The starting design was an antibody Fv directed at a STAS/SEC14 domain-containing protein from Betaproteobacteria. All structures and outcomes described here were computed, and none was measured. Residues are numbered sequentially along each chain, without an antibody numbering scheme.

Target: MSYTMLWEPKGVYKHFAGFLSFQEYARSQEEVLGDSRVDDIRYVINDLLDIEGYAVAPEQAEYAAAFNRASALSNPRIRIAYVTNDKRLALLVKVVGALSAYELRVFPSLAEARSWACEGSSA

Starting design: VH: QVQLQQPGAELVKPGASVKLSCKASGYTSTRDSAHWVKQRPGRGLEWIGRIIPRSGSTAYNEKFKSKATLQVDKPSSTAYMQLSSLTSEDSAVYYCARLIIIDGKPFFYWGQGTTLTVSS VL: QAVVTQESALTTSPGETVTLTCRSSTGDVENLLFANWVQEKPDHLFTGLIGGTSNRVPGVPARFSGSLIGDKAALTITGGQTEDEAIYFCALPFNTVQVFGGGTKLTVL

In silico complex, binder last:
Amino acid sequence: MSYTMLWEPKGVYKHFAGFLSFQEYARSQEEVLGDSRVDDIRYVINDLLDIEGYAVAPEQAEYAAAFNRASALSNPRIRIAYVTNDKRLALLVKVVGALSAYELRVFPSLAEARSWACEGSSA
Amino acid sequence: QVQLQQPGAELVKPGASVKLSCKASGYTSTRDSAHWVKQRPGRGLEWIGRIIPRSGSTAYNEKFKSKATLQVDKPSSTAYMQLSSLTSEDSAVYYCARLIIIDGKPFFYWGQGTTLTVSS
Amino acid sequence: QAVVTQESALTTSPGETVTLTCRSSTGDVENLLFANWVQEKPDHLFTGLIGGTSNRVPGVPARFSGSLIGDKAALTITGGQTEDEAIYFCALPFNTVQVFGGGTKLTVL
């Protein structure tokens, strides 16, 4: 497994490390959707600061976006943050966001990502 | 300029443990990881595992899970590998290889290796 | 258990172009997007050449290049030189682990 998952009261924190494949990323999405707590969350944070490399291509953006659109049918109010300084990965996230029902944003630090993702969720 | 310092040699007795070090300098990237590789003559290279200083996250080759323990000391930029219950099969050269992300690209830099001799 | 396969030995001549290959036993092409190439010279001198399949490590001569060719990662030496005689290893990622190939001994005659 290239990731660990921490369920928080109003969100999910995912930590990815090492090599990130699209299969591993998709598995992490399926794990969130398959958990009974998914209807209670308002954010997902993807911490990518510790990845060493990735094999995620633009053609897979349509699959990731379709997954997000399907997920939004049951919980439409999730903010999805990605923490990375990788410019190519940031561009890929923007492509997925343009095709998705959720708001996706990229941040250079975990602190900035948490500030945005948790906005209005700290009650 | 990236520099990785490893002790040149270690001599230990069977059954003991040893802690090998790898001190990194010459870069300021916050995106690095420390990898460890075993080399024996005629046996090629065996990846042992890696540790990521930022999070302490580790991954191991299954073959080495009971043999090696990876640690890092962030203030000194030093990665450690402890090898336990040493046997003659552990005699090898052990390399530290640091993966450093520069301008979004991953590059491995290699230490000179530590020659470990396990001898009674 | 994943195996990474490389040619065991190749021979070339000064000035010639030679291509070394690296492939996964699983046939997956995604891990080929993160191939790493390293050169071993005498006295256990290891030098990283290529990271992320195609990115030349700073300071490595321009004659070294990395690419994908079909189901293989490739290291190409364009205009090989006598000092390029070495053993070349590739490593491919499989989830959280790295697997080295057996190495290619390149002889330059």
């Amino acid at each position: 497994m290239s990731y660990t998952m921490l369920w928080e009261p109003k969100g999910v924190y995912k930590h990815f490390a090492g090599f990130l494949s699209f299969q591993e990323y998709a598995r992490s999405q399926e794990e969130v959707l398959g958990d009974s707590r998914v209807d209670d969350i308002r954010y997902v944070i993807n911490d990518l600061l510790d990845i060493e490399g990735y094999a995620v291509a633009p053609e897979q953006a349509e699959y990731a976006a379709a997954f997000n659109r399907a997920s939004a049918l049951s919980n439409p109010r999730i903010r999805i943050a990605y923490v990375t300084n990788d410019k190519r990965l940031a561009l890929l996230v923007k492509v997925v966001g343009a095709l998705s029902a959720y708001e996706l944003r990229v941040f250079p630090s975990l602190a900035e990502a948490r500030s945005w993702a948790c906005e209005g969720s700290s009650a | 300029q990236v520099q990785l310092q490893q002790p040149g040699a270690e001599l230990v007795k069977p059954g003991a443990s040893v802690k090998l070090s790898c001190k990194a300098s010459g870069y300021t990237s916050t995106r690095d990881s420390a990898h460890w590789v075993k080399q024996r003559p005629g046996r090629g290279l065996e990846w042992i595992g890696r540790i990521i200083p930022r999070s302490g996250s580790t991954a191991y080759n299954e073959k080495f899970k009971s043999k090696a323990t990876l640690q890092v000391d962030k203030p000194s930029s030093t990665a450690y590998m402890q090898l336990s219950s040493l046997t003659s099969e552990d005699s090898a050269v052990y390399y530290c290889a640091r993966l450093i992300i520069i301008d979004g690209k991953p590059f491995f830099y290699w230490g000179q290796g530590t020659t470990l001799t396990v001898s009674s | 258990q994943a195996v990474v396969t490389q040619e065991s030995a190749l021979t070339t001549s000064p000035g010639e172009t030679v291509t070394l290959t690296c492939r996964s036993s699983t046939g997956d092409v995604e891990n080929l997007l993160f191939a790493n190439w390293v050169q071993e010279k005498p006295d256990h001198l290891f030098t990283g050449l290529i990271g992320g399949t195609s990115n030349r490590v700073p300071g490595v001569p321009a004659r070294f290049s990395g690419s994908l060719i079909g189901d293989k990662a490739a290291l190409t030496i364009t205009g090989g030189q006598t000092e390029d005689e070495a053993i070349y290893f590739c490593a491919l990622p499989f989830n959280t682990v790295q697997v080295f190939g057996g190495g290619t001994k390149l002889t330059v005659l």

The Fv sat mainly on the target loop running from L49 to V56. In VH, S33 and H35 hydrogen-bonded to target E52, while L99 and I101 lay against it. VH I52, R54 and S55 gathered around target D50, with R54 forming salt bridges to both D50 and D47, and VH R31 hydrogen-bonded to the backbone of target I51. In VL, F34 and P93 rested on target F19, L33 covered target A55, and E30 hydrogen-bonded to target Q60. Each mutant was built on the best design so far, called the working design, and compared with it.

## VH G104D

The first mutant altered G104 in CDR-H3, a glycine that only grazed target D86. The replacement was predicted to be beneficial, and the mutant became the working design.

The new aspartate lay against D86, despite the repulsion expected between neighbouring carboxylates. Elsewhere, VL E30 reached target A55 and VH R31 lost its hydrogen bond to target I51. The added contact surface may have outweighed the charge penalty, although the contacts offered no clear explanation.

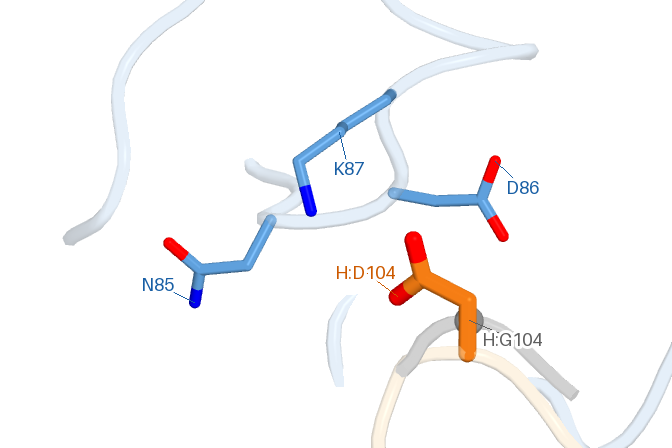
VH G104D near target N85, D86 and K87, with the old side chain in gray, the new one in orange and target residues in blue. Throughout, dashed lines are the polar contacts of just the one model drawn; only those that persist from model to model count as bonds in the text.

## VH R31N/VL F34S

At this stage VH R31, in CDR-H1, made only slight contact with target L49 and I51, while VL F34, in CDR-L1, rested on target F19 and G53. Together the replacements were predicted to be neutral, and neither was kept.

N31 found no consistent partner, and S34 retained the contact with F19 but not G53. Neither large side chain seemed indispensable in this background, though opposing effects could have cancelled.

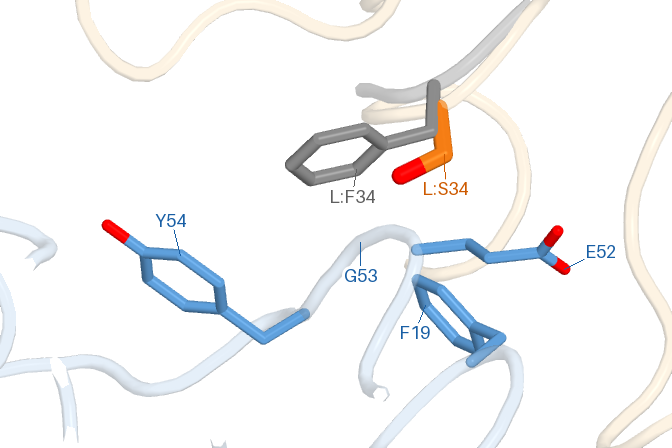
VL F34S beside target F19, E52, G53 and Y54.

## VH S55N/VL N95D

VH S55, in CDR-H2, hydrogen-bonded to target D50, and VL N95, in CDR-L3, brushed target F19, S21 and E24. Predicted affinity decreased sharply when both were replaced, so the working design stood.

The mutant could not be placed reliably on the target, leaving no new contacts to interpret. A bulkier residue beside D50 or a negative charge near E24 might have been responsible, but this pair could not distinguish them.

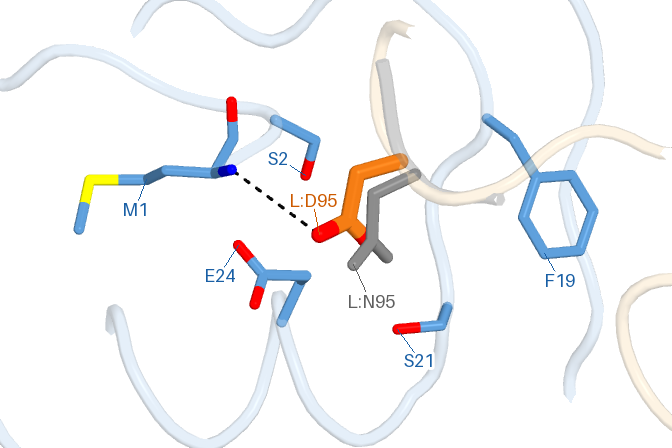
VL N95D with target M1, S2, F19, S21 and E24.

## VH S57V

Also in CDR-H2, S57 lay at the fringe of the interface, just within reach of target H15 and A17. The valine mutant outperformed the working design in silico and took its place.

V57 settled against H15, on a target strand, and VL E30 gained a hydrogen bond to the backbone of target F22. The serine had formed no hydrogen bond to the target, so exchanging it for a small branched hydrocarbon probably added nonpolar contact at little cost.

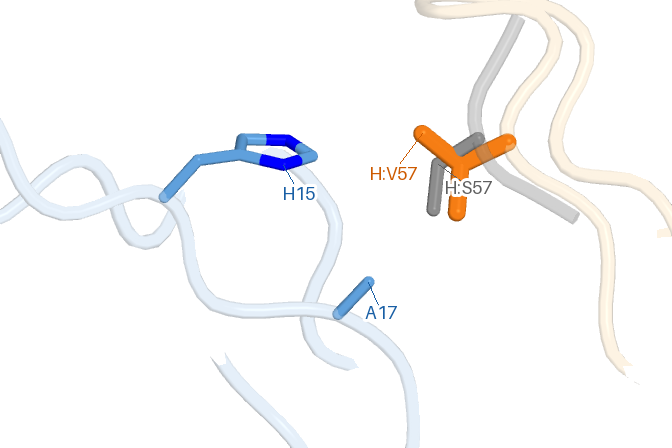
VH S57V next to target H15 and A17.

## VH S55N

Here the serine that hydrogen-bonded to target D50 was changed to asparagine on its own. The replacement was expected to reduce affinity greatly and was discarded.

N55 still bonded to D50, and a salt bridge appeared between VH R50 and target E52. However, VH I52 lost contact with target A17, VH R54 lay less closely against D50, and VH I101 parted from E52. The longer amide may have preserved its bond only by displacing its neighbours. This replacement alone could thus account for the earlier result with VH S55N/VL N95D.

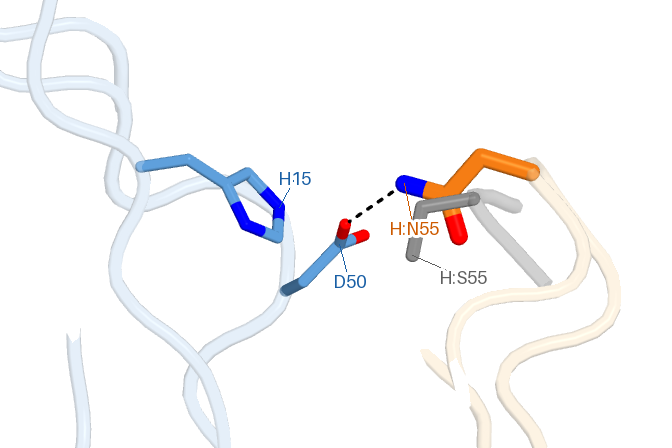
VH S55N with target H15 and D50.

## VL L33Q/N95G

VL L33, in CDR-L1, covered target A55, while N95 only skimmed target F19 and E24. The pair was expected to enhance affinity, and both replacements entered the working design.

Q33 kept the contact with A55, and G95 remained at the edge of F19. No contact was gained, while VH I52 drew away from target A17 and VH R54 loosened against target D50, so the contacts did not explain the improvement. Glutamine may suit a partly exposed site, and glycine may ease the CDR-L3 turn, but neither could be credited separately.

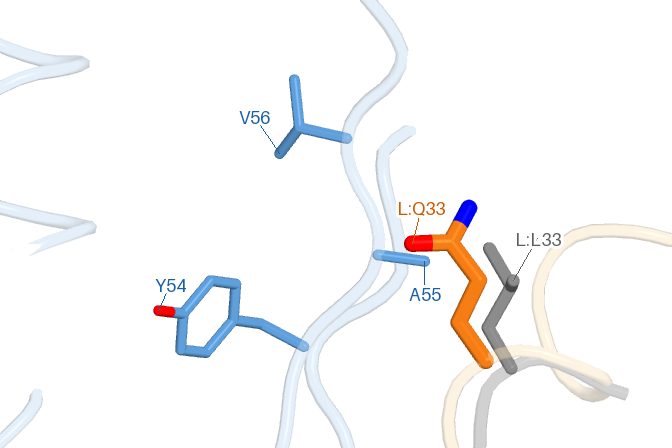
VL L33Q alongside target Y54, A55 and V56.

## VL F34Y

The ring of F34 now lay against target F19, E52 and G53. Adding a hydroxyl to it was predicted to be deleterious, and phenylalanine was retained.

Y34 reached target Y54 and hydrogen-bonded to its backbone, but no longer touched E52. VH I101 also left E52, and VL E30 lost its hold on target S21 and the F22 backbone. Satisfying the hydroxyl may have shifted the Fv, sacrificing established contacts for new ones.

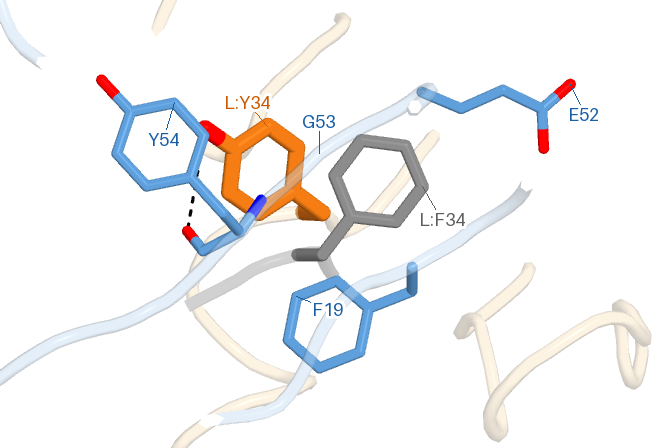
VL F34Y among target F19, E52, G53 and Y54.

## VH P106L

P106, in CDR-H3, made only marginal contact with target E52. With leucine in its place, the mutant underperformed in silico by a wide margin and was set aside.

L106 came no closer to engaging E52, while VL E30 lost its contacts with target S21 and F22. Because proline restricts the backbone, its value plausibly lay in shaping CDR-H3, with effects that extended to the neighbouring VL.

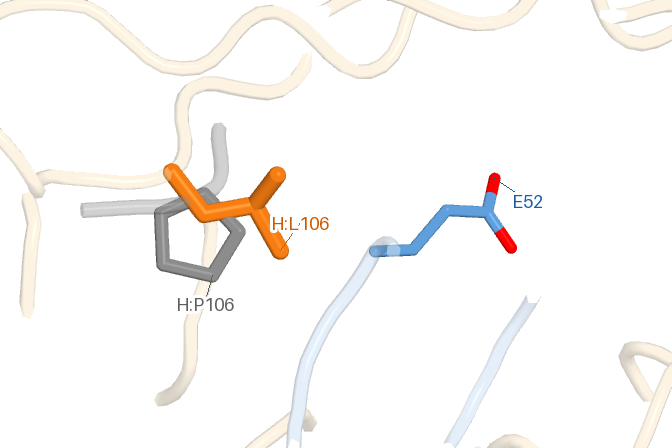
VH P106L near target E52.

## VH L99I

L99, at the start of CDR-H3, lay against the side of target E52. Exchanging it for its isomer left predicted affinity essentially unchanged, and the working design kept leucine.

I99 made the same contact, and VH S33 moved closer to E52. The site appeared to accept either branching pattern in an aliphatic side chain of this size.

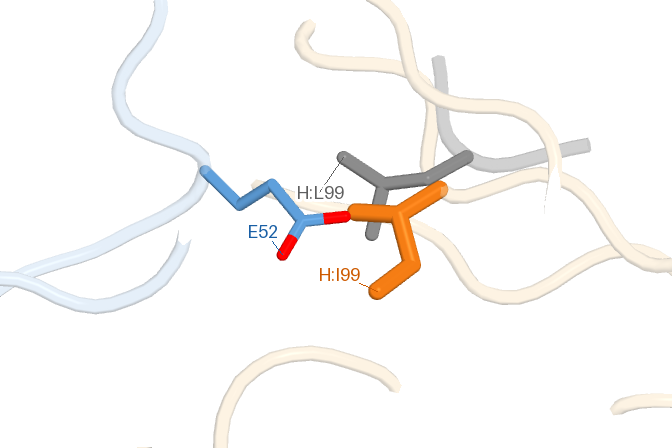
VH L99I against target E52.

## VH R31Y

In the current working design, R31 formed a salt bridge with target D86, the residue also approached by VH D104. Tyrosine at position 31 was predicted to be strongly deleterious and was not adopted.

Y31 lay along target D50, I51 and E52, hydrogen-bonding to the D50 backbone and to E52. The salt bridge was gone, as were the contacts of VH I101 with E52 and of VL E30 with the side of target F22. The ring may have crowded the central loop, and the arginine may have been offsetting the repulsion between D104 and D86. Both ideas fit the earlier tolerance of a small asparagine, tested alongside VL F34S before this salt bridge had appeared.

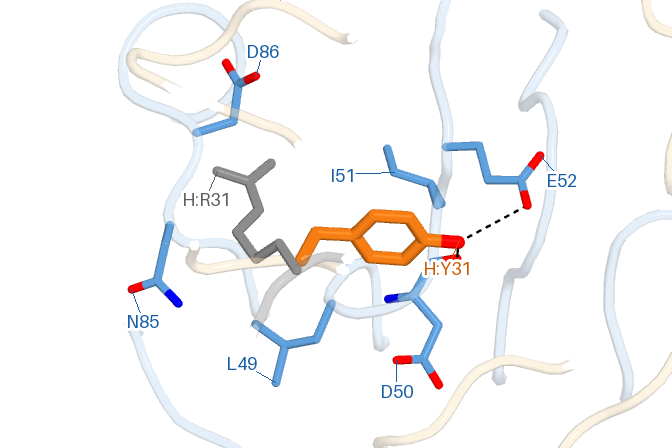
VH R31Y with target L49, D50, I51, E52, N85 and D86.

## VH D104G/VL F34M

VH D104 by now both touched target D86 and hydrogen-bonded to the backbone of target K87, while VL F34 contacted target F19, E52 and G53. Restoring the glycine and introducing methionine decreased predicted affinity, so neither was carried forward.

G104 lost the K87 bond and scarcely reached D86, and M34 kept F19 and G53 but not E52. The earlier gain from G104D suggested that the reversion explained at least part of the decline, leaving the effect of methionine uncertain.

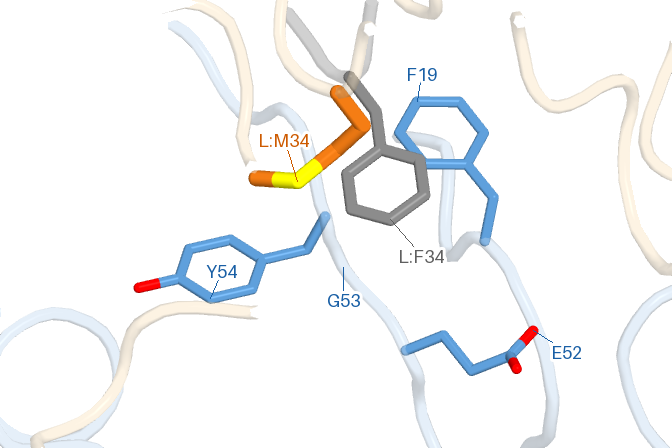
VL F34M beside target F19, E52, G53 and Y54.

## VH L99R

This mutant put a positive charge at L99, whose nonpolar side chain flanked target E52. It fell far below the working design in silico and was dropped.

R99 touched E52 and hydrogen-bonded to its backbone, but formed no salt bridge. VH I101 lost E52, and VL E30 lost target S21 and its bond to the F22 backbone. Given that isoleucine was tolerated, the likely problem was a long, charged group in a space suited to a compact hydrocarbon.

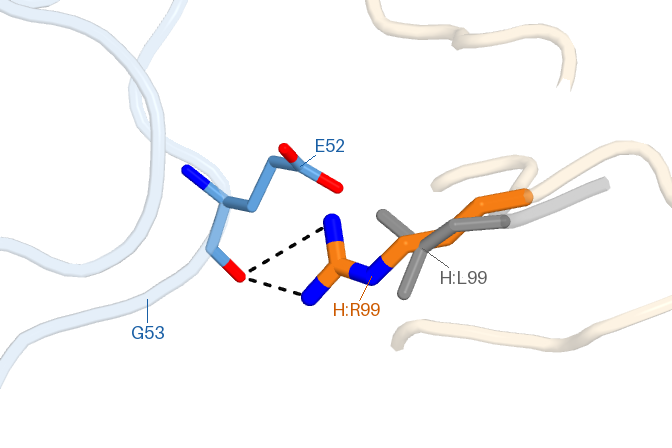
VH L99R with target E52 and G53.

## VH R50K

R50, in CDR-H2, formed a salt bridge with target E52 in the working design. Lysine, which carries the same charge, was expected to reduce affinity substantially, and arginine stayed.

K50 retained the salt bridge and lay against E52, and the only contact lost was between VL T96 and target M1. These small changes did not account for so large an effect. Possibly the flat guanidinium group offered a hydrogen-bonding geometry that a single amino group could not match.

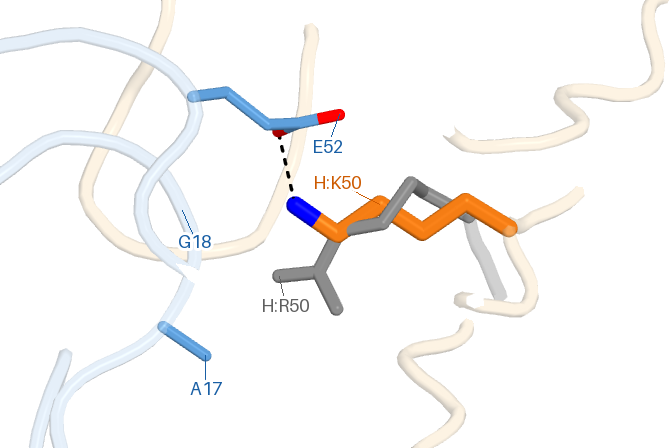
VH R50K near target A17, G18 and E52.

## VH S55G/VL P93Y

VH S55 supplied a hydrogen bond to target D50, and VL P93, in CDR-L3, rested on target F19. The double mutant underperformed in silico, leaving the working design unchanged.

G55 had no stable contact with the target. Y93 stayed on F19 and added a hydrogen bond to target E52, while VL E30 lost target A55. Removing the serine hydroxyl was a plausible cost, but the tyrosine could have either softened or deepened the loss.

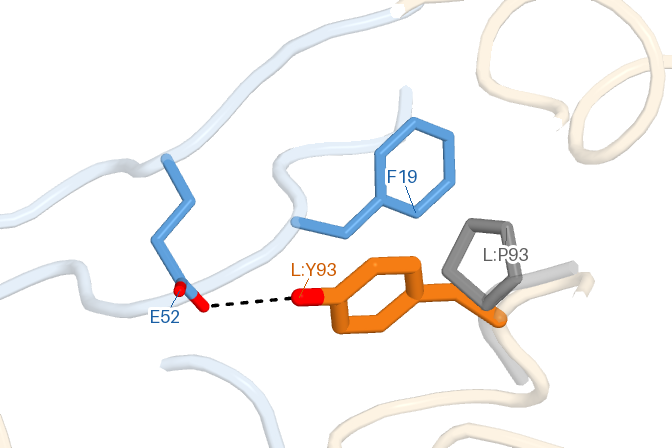
VL P93Y with target F19 and E52.

## VH S55Y/D104Y

Tyrosines replaced S55, the partner of target D50, and D104, which met target D86 and the K87 backbone. Predicted affinity dropped steeply, and both were rejected.

No dependable binding arrangement emerged. Since even asparagine had been poorly tolerated at position 55, a large ring there may have sufficed to disrupt the fit, and the effect of Y104 remained unknown.

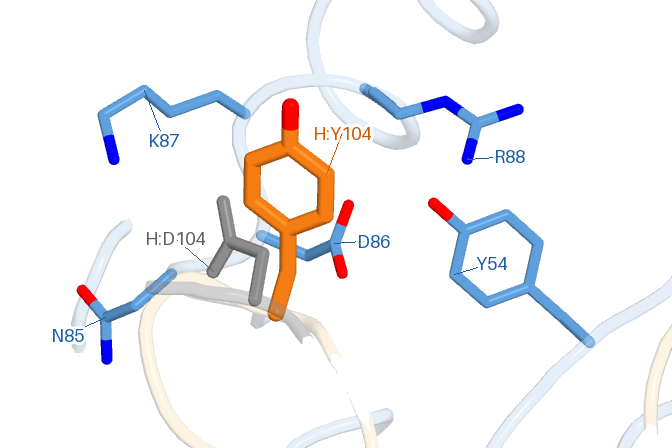
VH D104Y, laid onto the pose of the earlier design, with target Y54, N85, D86, K87 and R88.

## VH R50K/VL N31D

Lysine again replaced VH R50, the salt-bridge partner of target E52, this time with aspartate at VL N31, a CDR-L1 residue that lightly touched target F19. The combination was predicted to be highly deleterious and was not retained.

The position of this mutant on the target was too uncertain to assign contacts. R50K had already carried a large penalty alone, so little could be inferred about N31D.

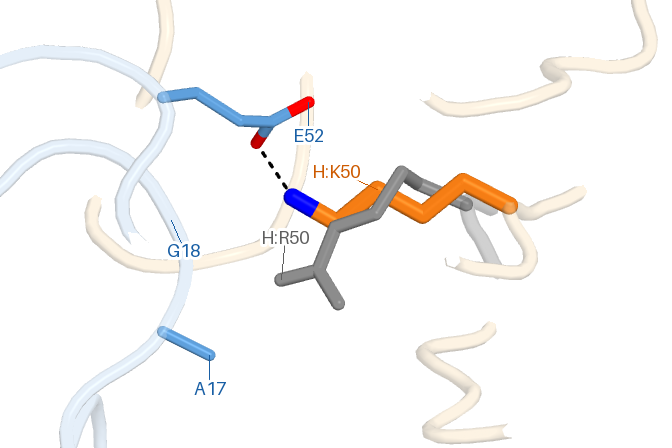
VH R50K with target A17, G18 and E52.

## VH S33N

VH S33, in CDR-H1, hydrogen-bonded to target E52. Asparagine there was expected to reduce affinity markedly, and the serine was kept.

N33 maintained the bond and pressed against E52, but VH I101 lost that residue, VL Q33 lost target A55, and VL E30 lost some contact with target F22. As at VH position 55, an amide seemed too bulky for a site where serine met a target carboxylate.

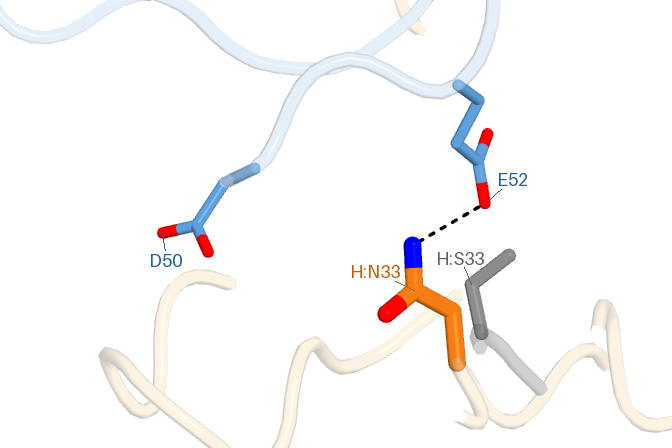
VH S33N beside target D50 and E52.

## The final design and what the target favored

The best design overall carried VH S57V/G104D and VL L33Q/N95G. It far outperformed the starting design in silico, and its interface was predicted with confidence.

Final design: VH: QVQLQQPGAELVKPGASVKLSCKASGYTSTRDSAHWVKQRPGRGLEWIGRIIPRSGVTAYNEKFKSKATLQVDKPSSTAYMQLSSLTSEDSAVYYCARLIIIDDKPFFYWGQGTTLTVSS VL: QAVVTQESALTTSPGETVTLTCRSSTGDVENLQFANWVQEKPDHLFTGLIGGTSNRVPGVPARFSGSLIGDKAALTITGGQTEDEAIYFCALPFGTVQVFGGGTKLTVL

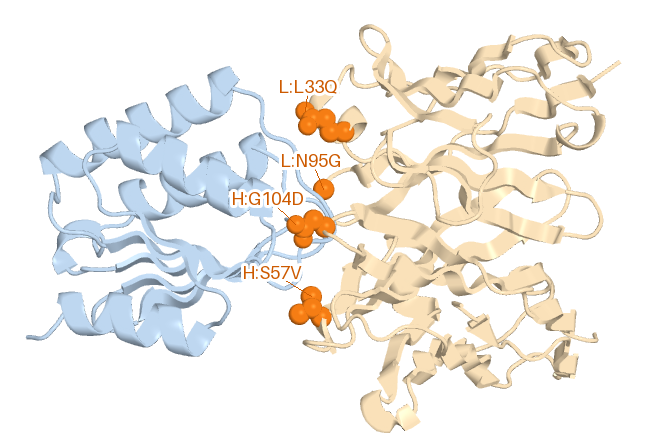
The whole final complex, with the target in pale blue, the binder in pale orange and side chains that differ from the start as orange spheres.

In the predictions, target D50 and E52 carried the interface and favored closely fitted partners. E52 was best served by hydrogen bonds from VH S33 and H35, arginine at VH 50, and aliphatic flanks from VH I101 and leucine or isoleucine at VH 99. D50 favored serine at VH 55, supported by VH I52 and R54. Target F19 lay against VL P93 and F34, where phenylalanine was preferred to tyrosine, while VL E30 bonded to the backbone of target F22 and Q23.

The predicted gains came at the margins: a small hydrophobic residue at VH 57 against target H15, aspartate at VH 104 near the target K87 backbone with VH R31 pairing with D86, and the combination of VL Q33 and G95. The predictions argued against enlarging VH S33 or S55, placing arginine at VH 99 or tyrosine at VH 31, exchanging VH R50 for lysine, and replacing VH P106 with leucine. Above all, they favored preserving the fit around D50 and E52, since a new hydrogen bond repeatedly failed to compensate for disturbing it.